Side-chain swaps in a nanobody against a Cobetia HTH protein

The target was the HTH araC/xylS-type domain-containing protein from Cobetia.

Target sequence: MISECLAARPAQTDAGERHPPRETADWKETLEDWIHNGEVAYQSQAEIAARLGMSVRQLQRRYRDAYGQTMTQDLRRRQLVRAAHLLQDRNVTVEAAAEMAGYRSAANFATAFRRQFGVPPSQRPVIDNSAV

Starting nanobody: EVQLVESGGGLVQAGESLRLSCAASGSISNIKYWGWYRQPPGKQREGVAAIFSNGRTHYAESVKGRFAISKANAKNTVYLQMNSLRPEDTAVYYCKVLRGFDFYWGQGTQVTVSS

Backbone model:
């Protein structure tokens, strides 16, 4: 079994070479990996917190401090970003993008999309990755 | 990580059929979207067909009625049946999946349709 994504980034070897202290980014990098792989979709926040070695209260607090919103809200927001990127393919319908973002109703998707991006999904806006 | 391998491309005459396959391996749980895309020579990559975990499908207008997407869950494979092929269908065809919040692309398979 080969894990190429763990080796995608070469080690830094300049004069400022150092590995970041585990406590400064360890939980966040771990959680980001789990989010990217879809692992948190089936776990409660209590399960996630236990795996990170912290209480639910600590996880929720650290998440709000680091991301500016709750974990639930942020995951929903990230799904809308992915749908917006999919919409850059001109042959992808708004209905298809809504389904990818987990919406059964195109109207509910359009409402959430407009709230997040300021325009309806039919305008297919170019989304800056910093909006994640 | 998901690895995708497309196969089934080749050179065919206009009006003929091909079936493309995309085999997924690696960390393949929780895939919610499978898509076929194509990049014609000198043009941008465009969506062709998609299938979701609930079985719903979507097609580009230019291929509706001629192409059909399907999946075999037991084989972790999606297919694109391409009928009544035309020279304008000539492209490199790519498979794309969404796992979690990341998209993964295959390497592509060449389809060339001669008149």
């Amino acid at each position: 079994m080969i894990s190429e994504c763990l080796a995608a980034r070469p080690a830094q070897t300049d004069a400022g070479e150092r590995h970041p202290p585990r406590e400064t980014a360890d939980w966040k990098e771990t959680l980001e990996d789990w989010i990217h792989n879809g692992e948190v979709a089936y776990q409660s926040q209590a399960e996630i917190a236990a795996r990170l070695g912290m209480s639910v209260r600590q996880l929720q607090r650290r998440y709000r401090d680091a991301y500016g919103q709750t974990m639930t809200q942020d995951l929903r927001r990230r799904q809308l970003v992915r749908a917006a990127h999919l919409l850059q393919d001109r042959n992808v319908t708004v209905e298809a993008a809504a389904e990818m973002a987990g919406y059964r109703s195109a109207a509910n998707f359009a409402t959430a999309f407009r709230r997040q991006f300021g325009v309806p999904p039919s305008q297919r806006p170019v989304i800056d990755n910093s909006a994640v | 990580e998901v690895q995708l391998v497309e196969s089934g491309g080749g050179l065919v005459q206009a009006g003929e059929s091909l079936r493309l396959s995309c085999a997924a391996s690696g960390s393949i749980s929780n895939i919610k979207y499978w898509g076929w895309y194509r990049q014609p020579p000198g043009k941008q990559r465009e969506g062709v067909a998609a299938i979701f975990s609930n079985g719903r499908t979507h097609y580009a207008e230019s291929v509706k009625g001629r192409f059909a997407i399907s999946k075999a869950n037991a084989k972790n494979t999606v297919y694109l049946q391409m009928n009544s092929l035309r020279p304008e269908d000539t492209a490199v065809y790519y498979c794309k999946v969404l796992r979690g919040f990341d998209f993964y692309w295959g390497q592509g398979t060449q389809v060339t349709v001669s008149s």

All structures and binding outcomes described here came from computation, not from experiment.

The first variant changed binder Arg99 to Ser in CDR3. The starting design, which served as the template, could not be placed reliably on the target, so its contacts were unknown. Following the swap, the binder was predicted to bind less tightly. Its placement remained uncertain, leaving the loss unexplained.

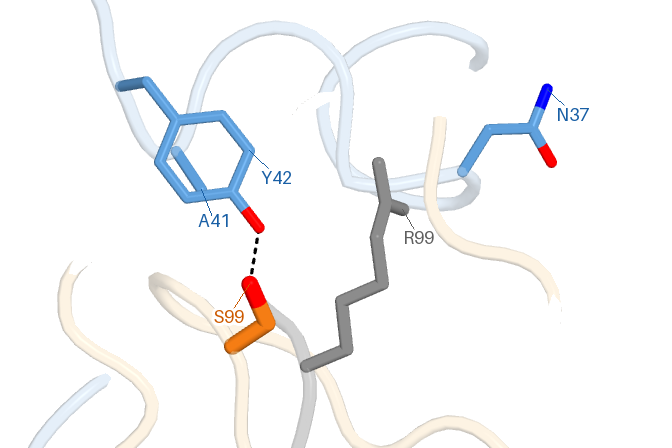
Binder Arg99 to Ser, with the old side chain gray, the new one orange, and target Asn37, Ala41 and Tyr42 blue. Throughout, dashed lines are the polar contacts of just the one model drawn; the text goes by what most predictions agree on, which may be fewer bonds.

Binder Lys96 to Leu, at another CDR3 position without known contacts, gave a predicted loss in affinity. The swap removed a positive charge, but no dependable structure showed whether that mattered.

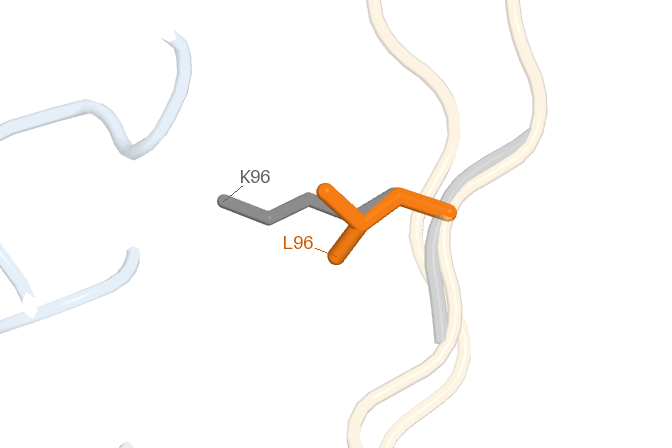
Binder Lys96 to Leu, with the old binder overlaid on the new pose and no target residue near enough to draw.

Carrying Gly100 to Gln and Phe101 to Glu in CDR3, the binder was expected to attach less firmly. Neither model offered trustworthy contacts, and the two effects could not be separated.

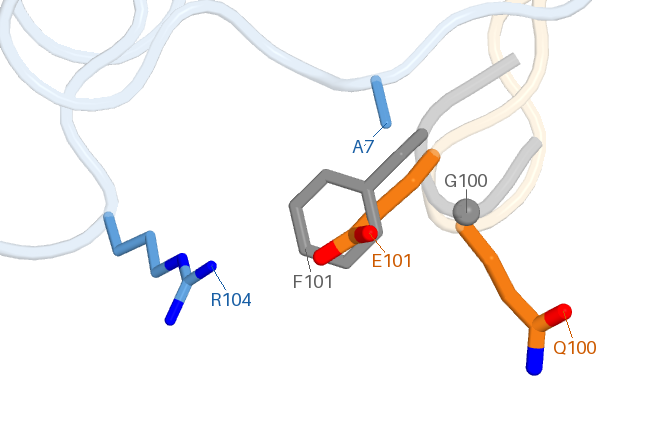
Binder Gly100 to Gln and Phe101 to Glu near target Ala7 and Arg104, with the old binder overlaid on the new pose.

Following Tyr33 to Gln in CDR1 and Asp102 to Ser in CDR3, the binder was predicted to bind less tightly. Its position was again unresolved, so no cause could be assigned.

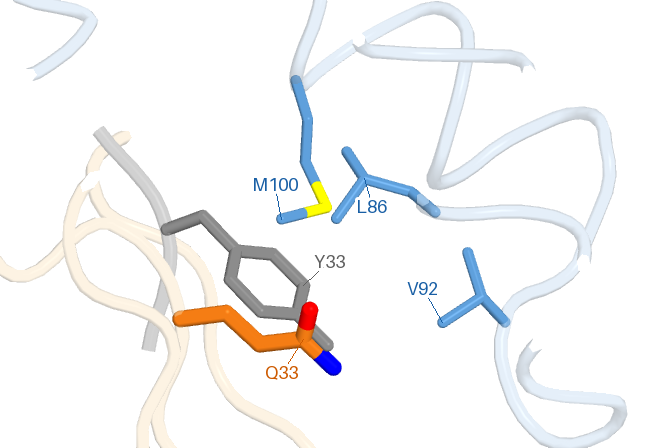
Binder Tyr33 to Gln beside target Leu86, Val92 and Met100.

Binder Lys32 to Asp in CDR1 and Phe52 to Leu in CDR2 replaced two residues with unknown partners. The variant showed a large predicted gain in affinity and became the template. In a now well-defined complex, Asp32 formed a salt bridge with target Arg82 and a hydrogen bond to target Tyr42, and both new residues rested against target Met100. Reversing the charge may have turned repulsion from the arginine into attraction, while leucine may have suited the nonpolar methionine, but neither swap was tested alone.

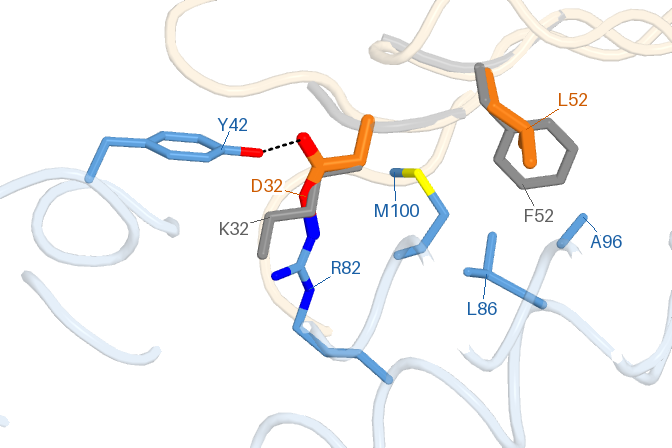
Binder Lys32 to Asp and Phe52 to Leu near target Tyr42, Arg82 and Met100, with the old binder overlaid on the new pose.

Binder Phe101 to Tyr altered a ring that lay against target Ile35, His36, Arg78, Val81, Arg82 and Val132, with backbone hydrogen bonds to target His36 and Asn129. Carrying tyrosine, the binder was expected to attach far less firmly. It lost its defined placement, suggesting that this enclosed site could not accommodate an added hydroxyl.

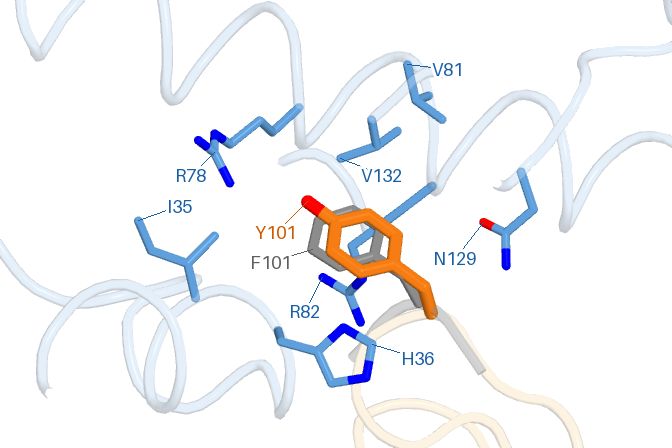
Binder Phe101 to Tyr among target Ile35, His36, Arg78, Val81 and Arg82.

Binder Ser53 to Ile enlarged a CDR2 residue that only grazed target Tyr42 and Met100. Predicted binding became less tight. Isoleucine settled against target Tyr42 and binder Tyr37 gained a hydrogen bond to target Asp89, but binder Asn54 and Arg56 lost packing with target Met100 and Ala96, respectively. The branched side chain may have displaced its loop neighbours.

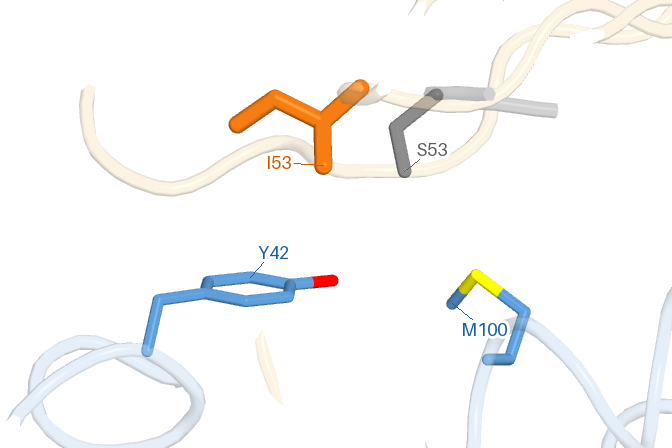
Binder Ser53 to Ile beside target Tyr42 and Met100.

Binder Tyr33 to Arg replaced a residue that contacted target Leu86, Asp89 and Val92 and hydrogen-bonded to the aspartate. The computed loss in affinity was large, and no reliable complex emerged. Although arginine can pair with aspartate, its charge probably suited the adjacent nonpolar residues poorly.

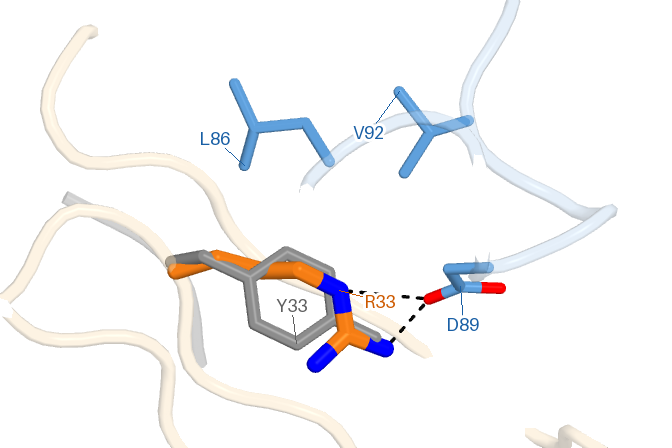
Binder Tyr33 to Arg beside target Leu86, Asp89 and Val92.

Binder Gly100 to Asn added a side chain where glycine lightly brushed target His36, Asn37, Gly38 and Arg82. With it, the binder was expected to attach far less firmly and could no longer be positioned with confidence. The loop may have needed glycine's small size or unusual backbone angles.

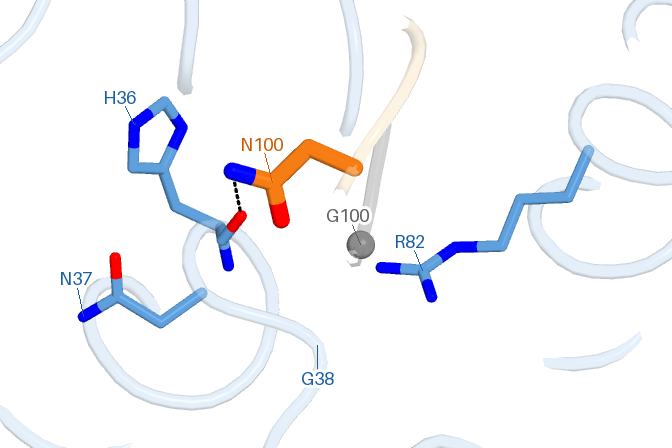
Binder Gly100 to Asn near target His36, Asn37, Gly38 and Arg82.

Binder Asn30 to Ser shortened a CDR1 residue lying against target Gly38 and Glu39. Following the swap, modelled binding was less tight. Serine kept contact with target Gly38 and hydrogen-bonded to its backbone, but this apparently did not compensate for losing the glutamate contact.

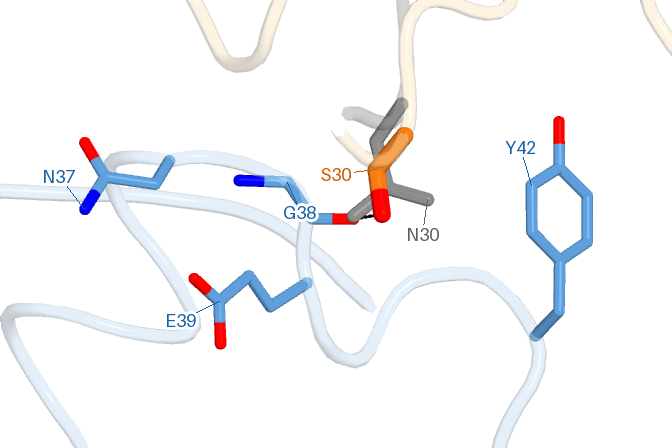
Binder Asn30 to Ser near target Asn37, Gly38, Glu39 and Tyr42.

Binder Phe101 to Trp enlarged the ring that sat among target Ile35, His36, Val81, Arg82 and their neighbours. The result was a large predicted loss in affinity, with no dependable placement. As with tyrosine, the site seemed too snug for more than phenylalanine.

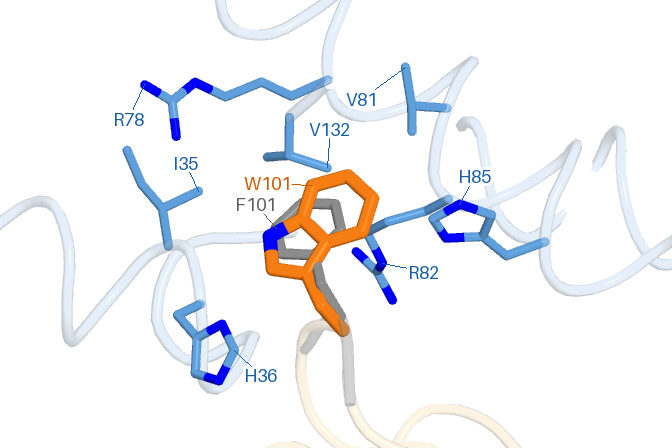
Binder Phe101 to Trp among target Ile35, His36, Val81, Arg82 and His85.

Binder Tyr33 to Leu and Asp102 to Pro replaced residues that hydrogen-bonded to target Asp89 and His36, respectively. Carrying both, the binder was expected to attach less firmly. Leu33 touched target Asp89 without the bond or the ring's nonpolar contacts, and Pro102 had no stable partner. These losses may have outweighed a new salt bridge from binder Lys96 to target Asp89, though each swap's share was unknown.

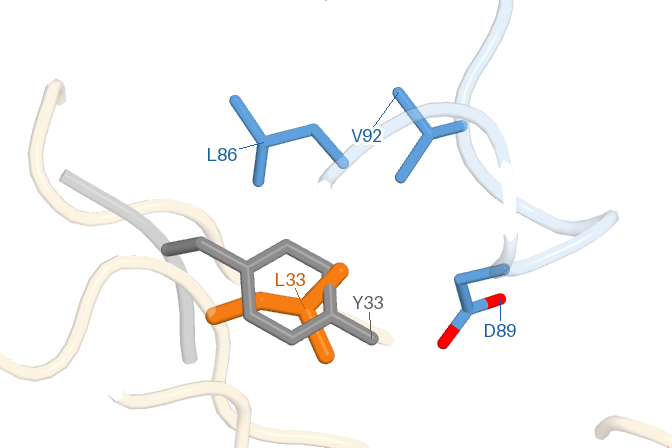
Binder Tyr33 to Leu beside target Leu86, Asp89 and Val92.

Binder Tyr59 to Asn changed a CDR2 residue in only marginal contact with target Asn91. The variant was predicted to bind far less tightly. Asn59 made no lasting contact, binder His58 lost its hydrogen bond to the backbone of target Asn91, and binder Asn54 and Arg56 lost packing. Direct contacts did not explain so large an effect; the tyrosine may have braced CDR2.

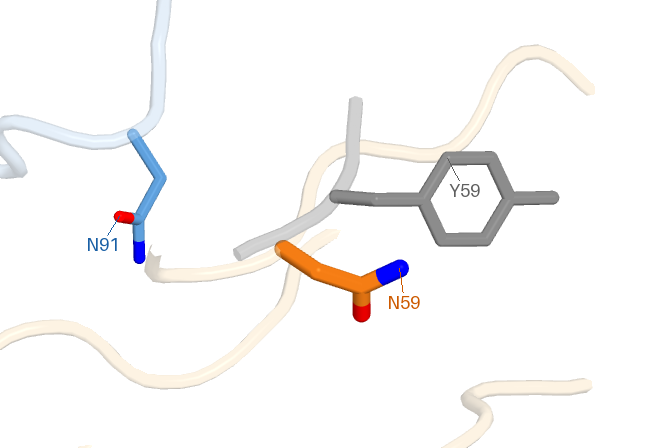
Binder Tyr59 to Asn near target Asn91.

Binder Arg56 to Pro was combined with Phe101 to Ile. The arginine had touched target Ala96 and formed a salt bridge with target Glu99, while the ring had filled the site by target His36 and Arg82. Computed affinity fell sharply. The binder shifted, Pro56 met target Glu99 without a charge pair, and Ile101 contacted target His85 and Asn129 instead. Either swap could have been responsible.

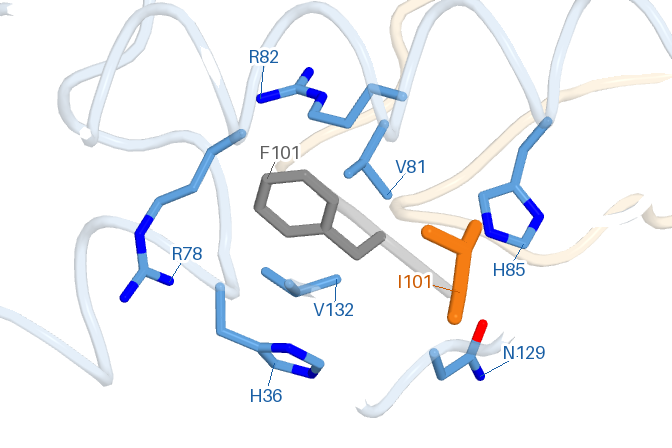
Binder Phe101 to Ile near target His36, Arg82, His85 and Asn129.

Binder His58 to Phe replaced a CDR2 ring that lay along target Asn91, Val92 and Thr93 and hydrogen-bonded to the asparagine's backbone. Carrying this swap, the binder was expected to attach far more firmly, and it became the template. Phe58 gave up the bond but kept the packing and extended it to target Ala96, while binder Leu98 gained contact with target His85. A larger, less polar ring apparently suited this surface better.

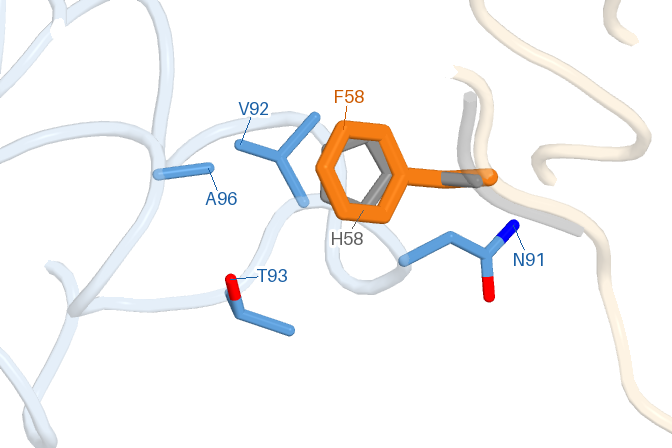
Binder His58 to Phe beside target Asn91, Val92, Thr93 and Ala96.

Binder Leu98 to Glu placed a charge where CDR3 rested on target His85 and Leu86. Following the swap, predicted binding was far less tight, and the placement became uncertain. A carboxylate was probably costly to bury against leucine and may have been repelled by target Asp89.

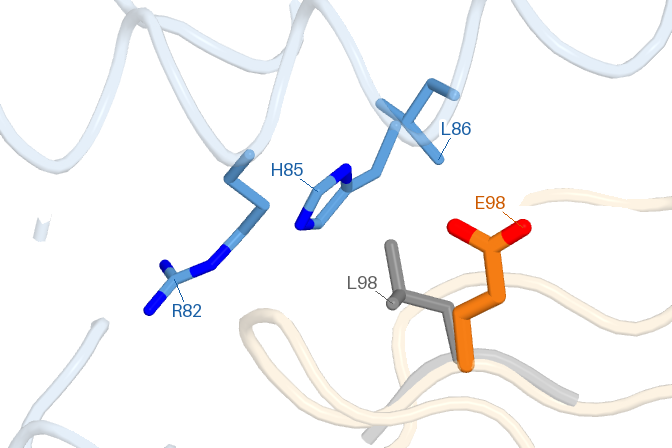
Binder Leu98 to Glu near target Arg82, His85 and Leu86, with the variant overlaid on the earlier design's pose.

Binder Leu98 to Tyr put an aromatic ring at the same contact with target His85 and Leu86. This variant gave a predicted gain in affinity and became the template. Tyr98 lay against target Leu86, Asp89 and Met100 and hydrogen-bonded to the aspartate. The binder shifted, and its Tyr33 left target Leu86 and Asp89 for target Asn91 and Met100. Tyr98 likely helped by combining nonpolar packing with a hydrogen bond donor, although the rearrangement may also have contributed.

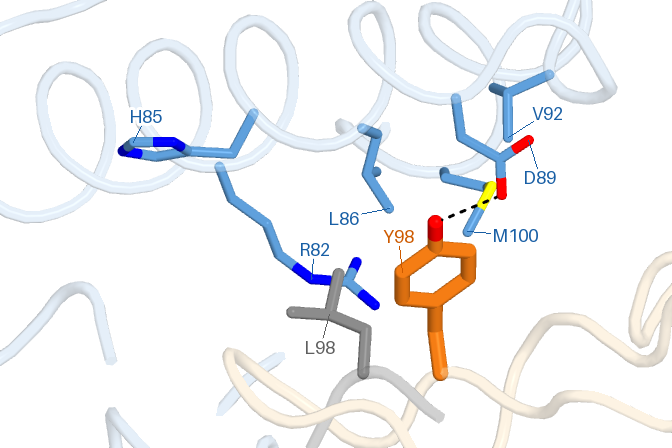
Binder Leu98 to Tyr near target His85, Leu86, Asp89 and Met100.

The best design carried Lys32 to Asp, Phe52 to Leu, His58 to Phe and Leu98 to Tyr. It had a confidently modelled interface and was predicted to bind far more tightly than the start.

Final nanobody: EVQLVESGGGLVQAGESLRLSCAASGSISNIDYWGWYRQPPGKQREGVAAILSNGRTFYAESVKGRFAISKANAKNTVYLQMNSLRPEDTAVYYCKVYRGFDFYWGQGTQVTVSS

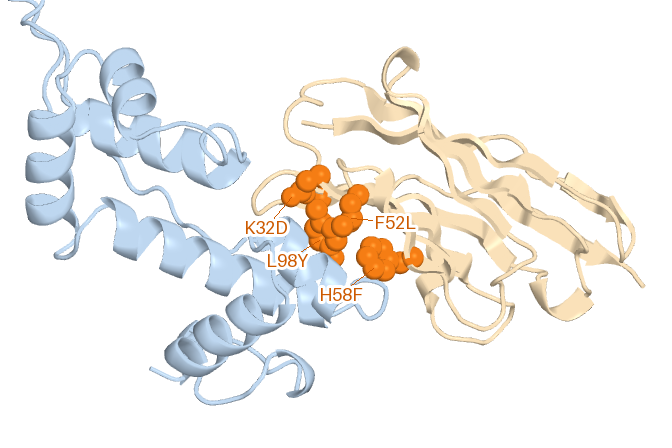
The whole final complex, with the target pale blue, the binder pale orange and side chains that differ from the start as orange spheres.

Overall, the predictions favored nonpolar and aromatic side chains over target Leu86, Val92, Thr93, Ala96 and Met100, supplied by binder Tyr33, Leu52, Phe58 and Tyr98. Against target His36 and Arg82, they preferred phenylalanine at binder position 101 beside glycine at 100. Complementary charges surrounded these contacts in the final model: binder Asp32 paired with target Arg82, binder Arg56 with target Glu95 and Glu99, and binder Lys96 with target Asp89, which also accepted hydrogen bonds from binder Tyr37 and Tyr98. On the binder, the predictions disfavored larger rings at 101, arginine at 33, glutamate at 98, added bulk at 53 or 100, and shortening Asn30 or Tyr59, even though the latter scarcely met the target.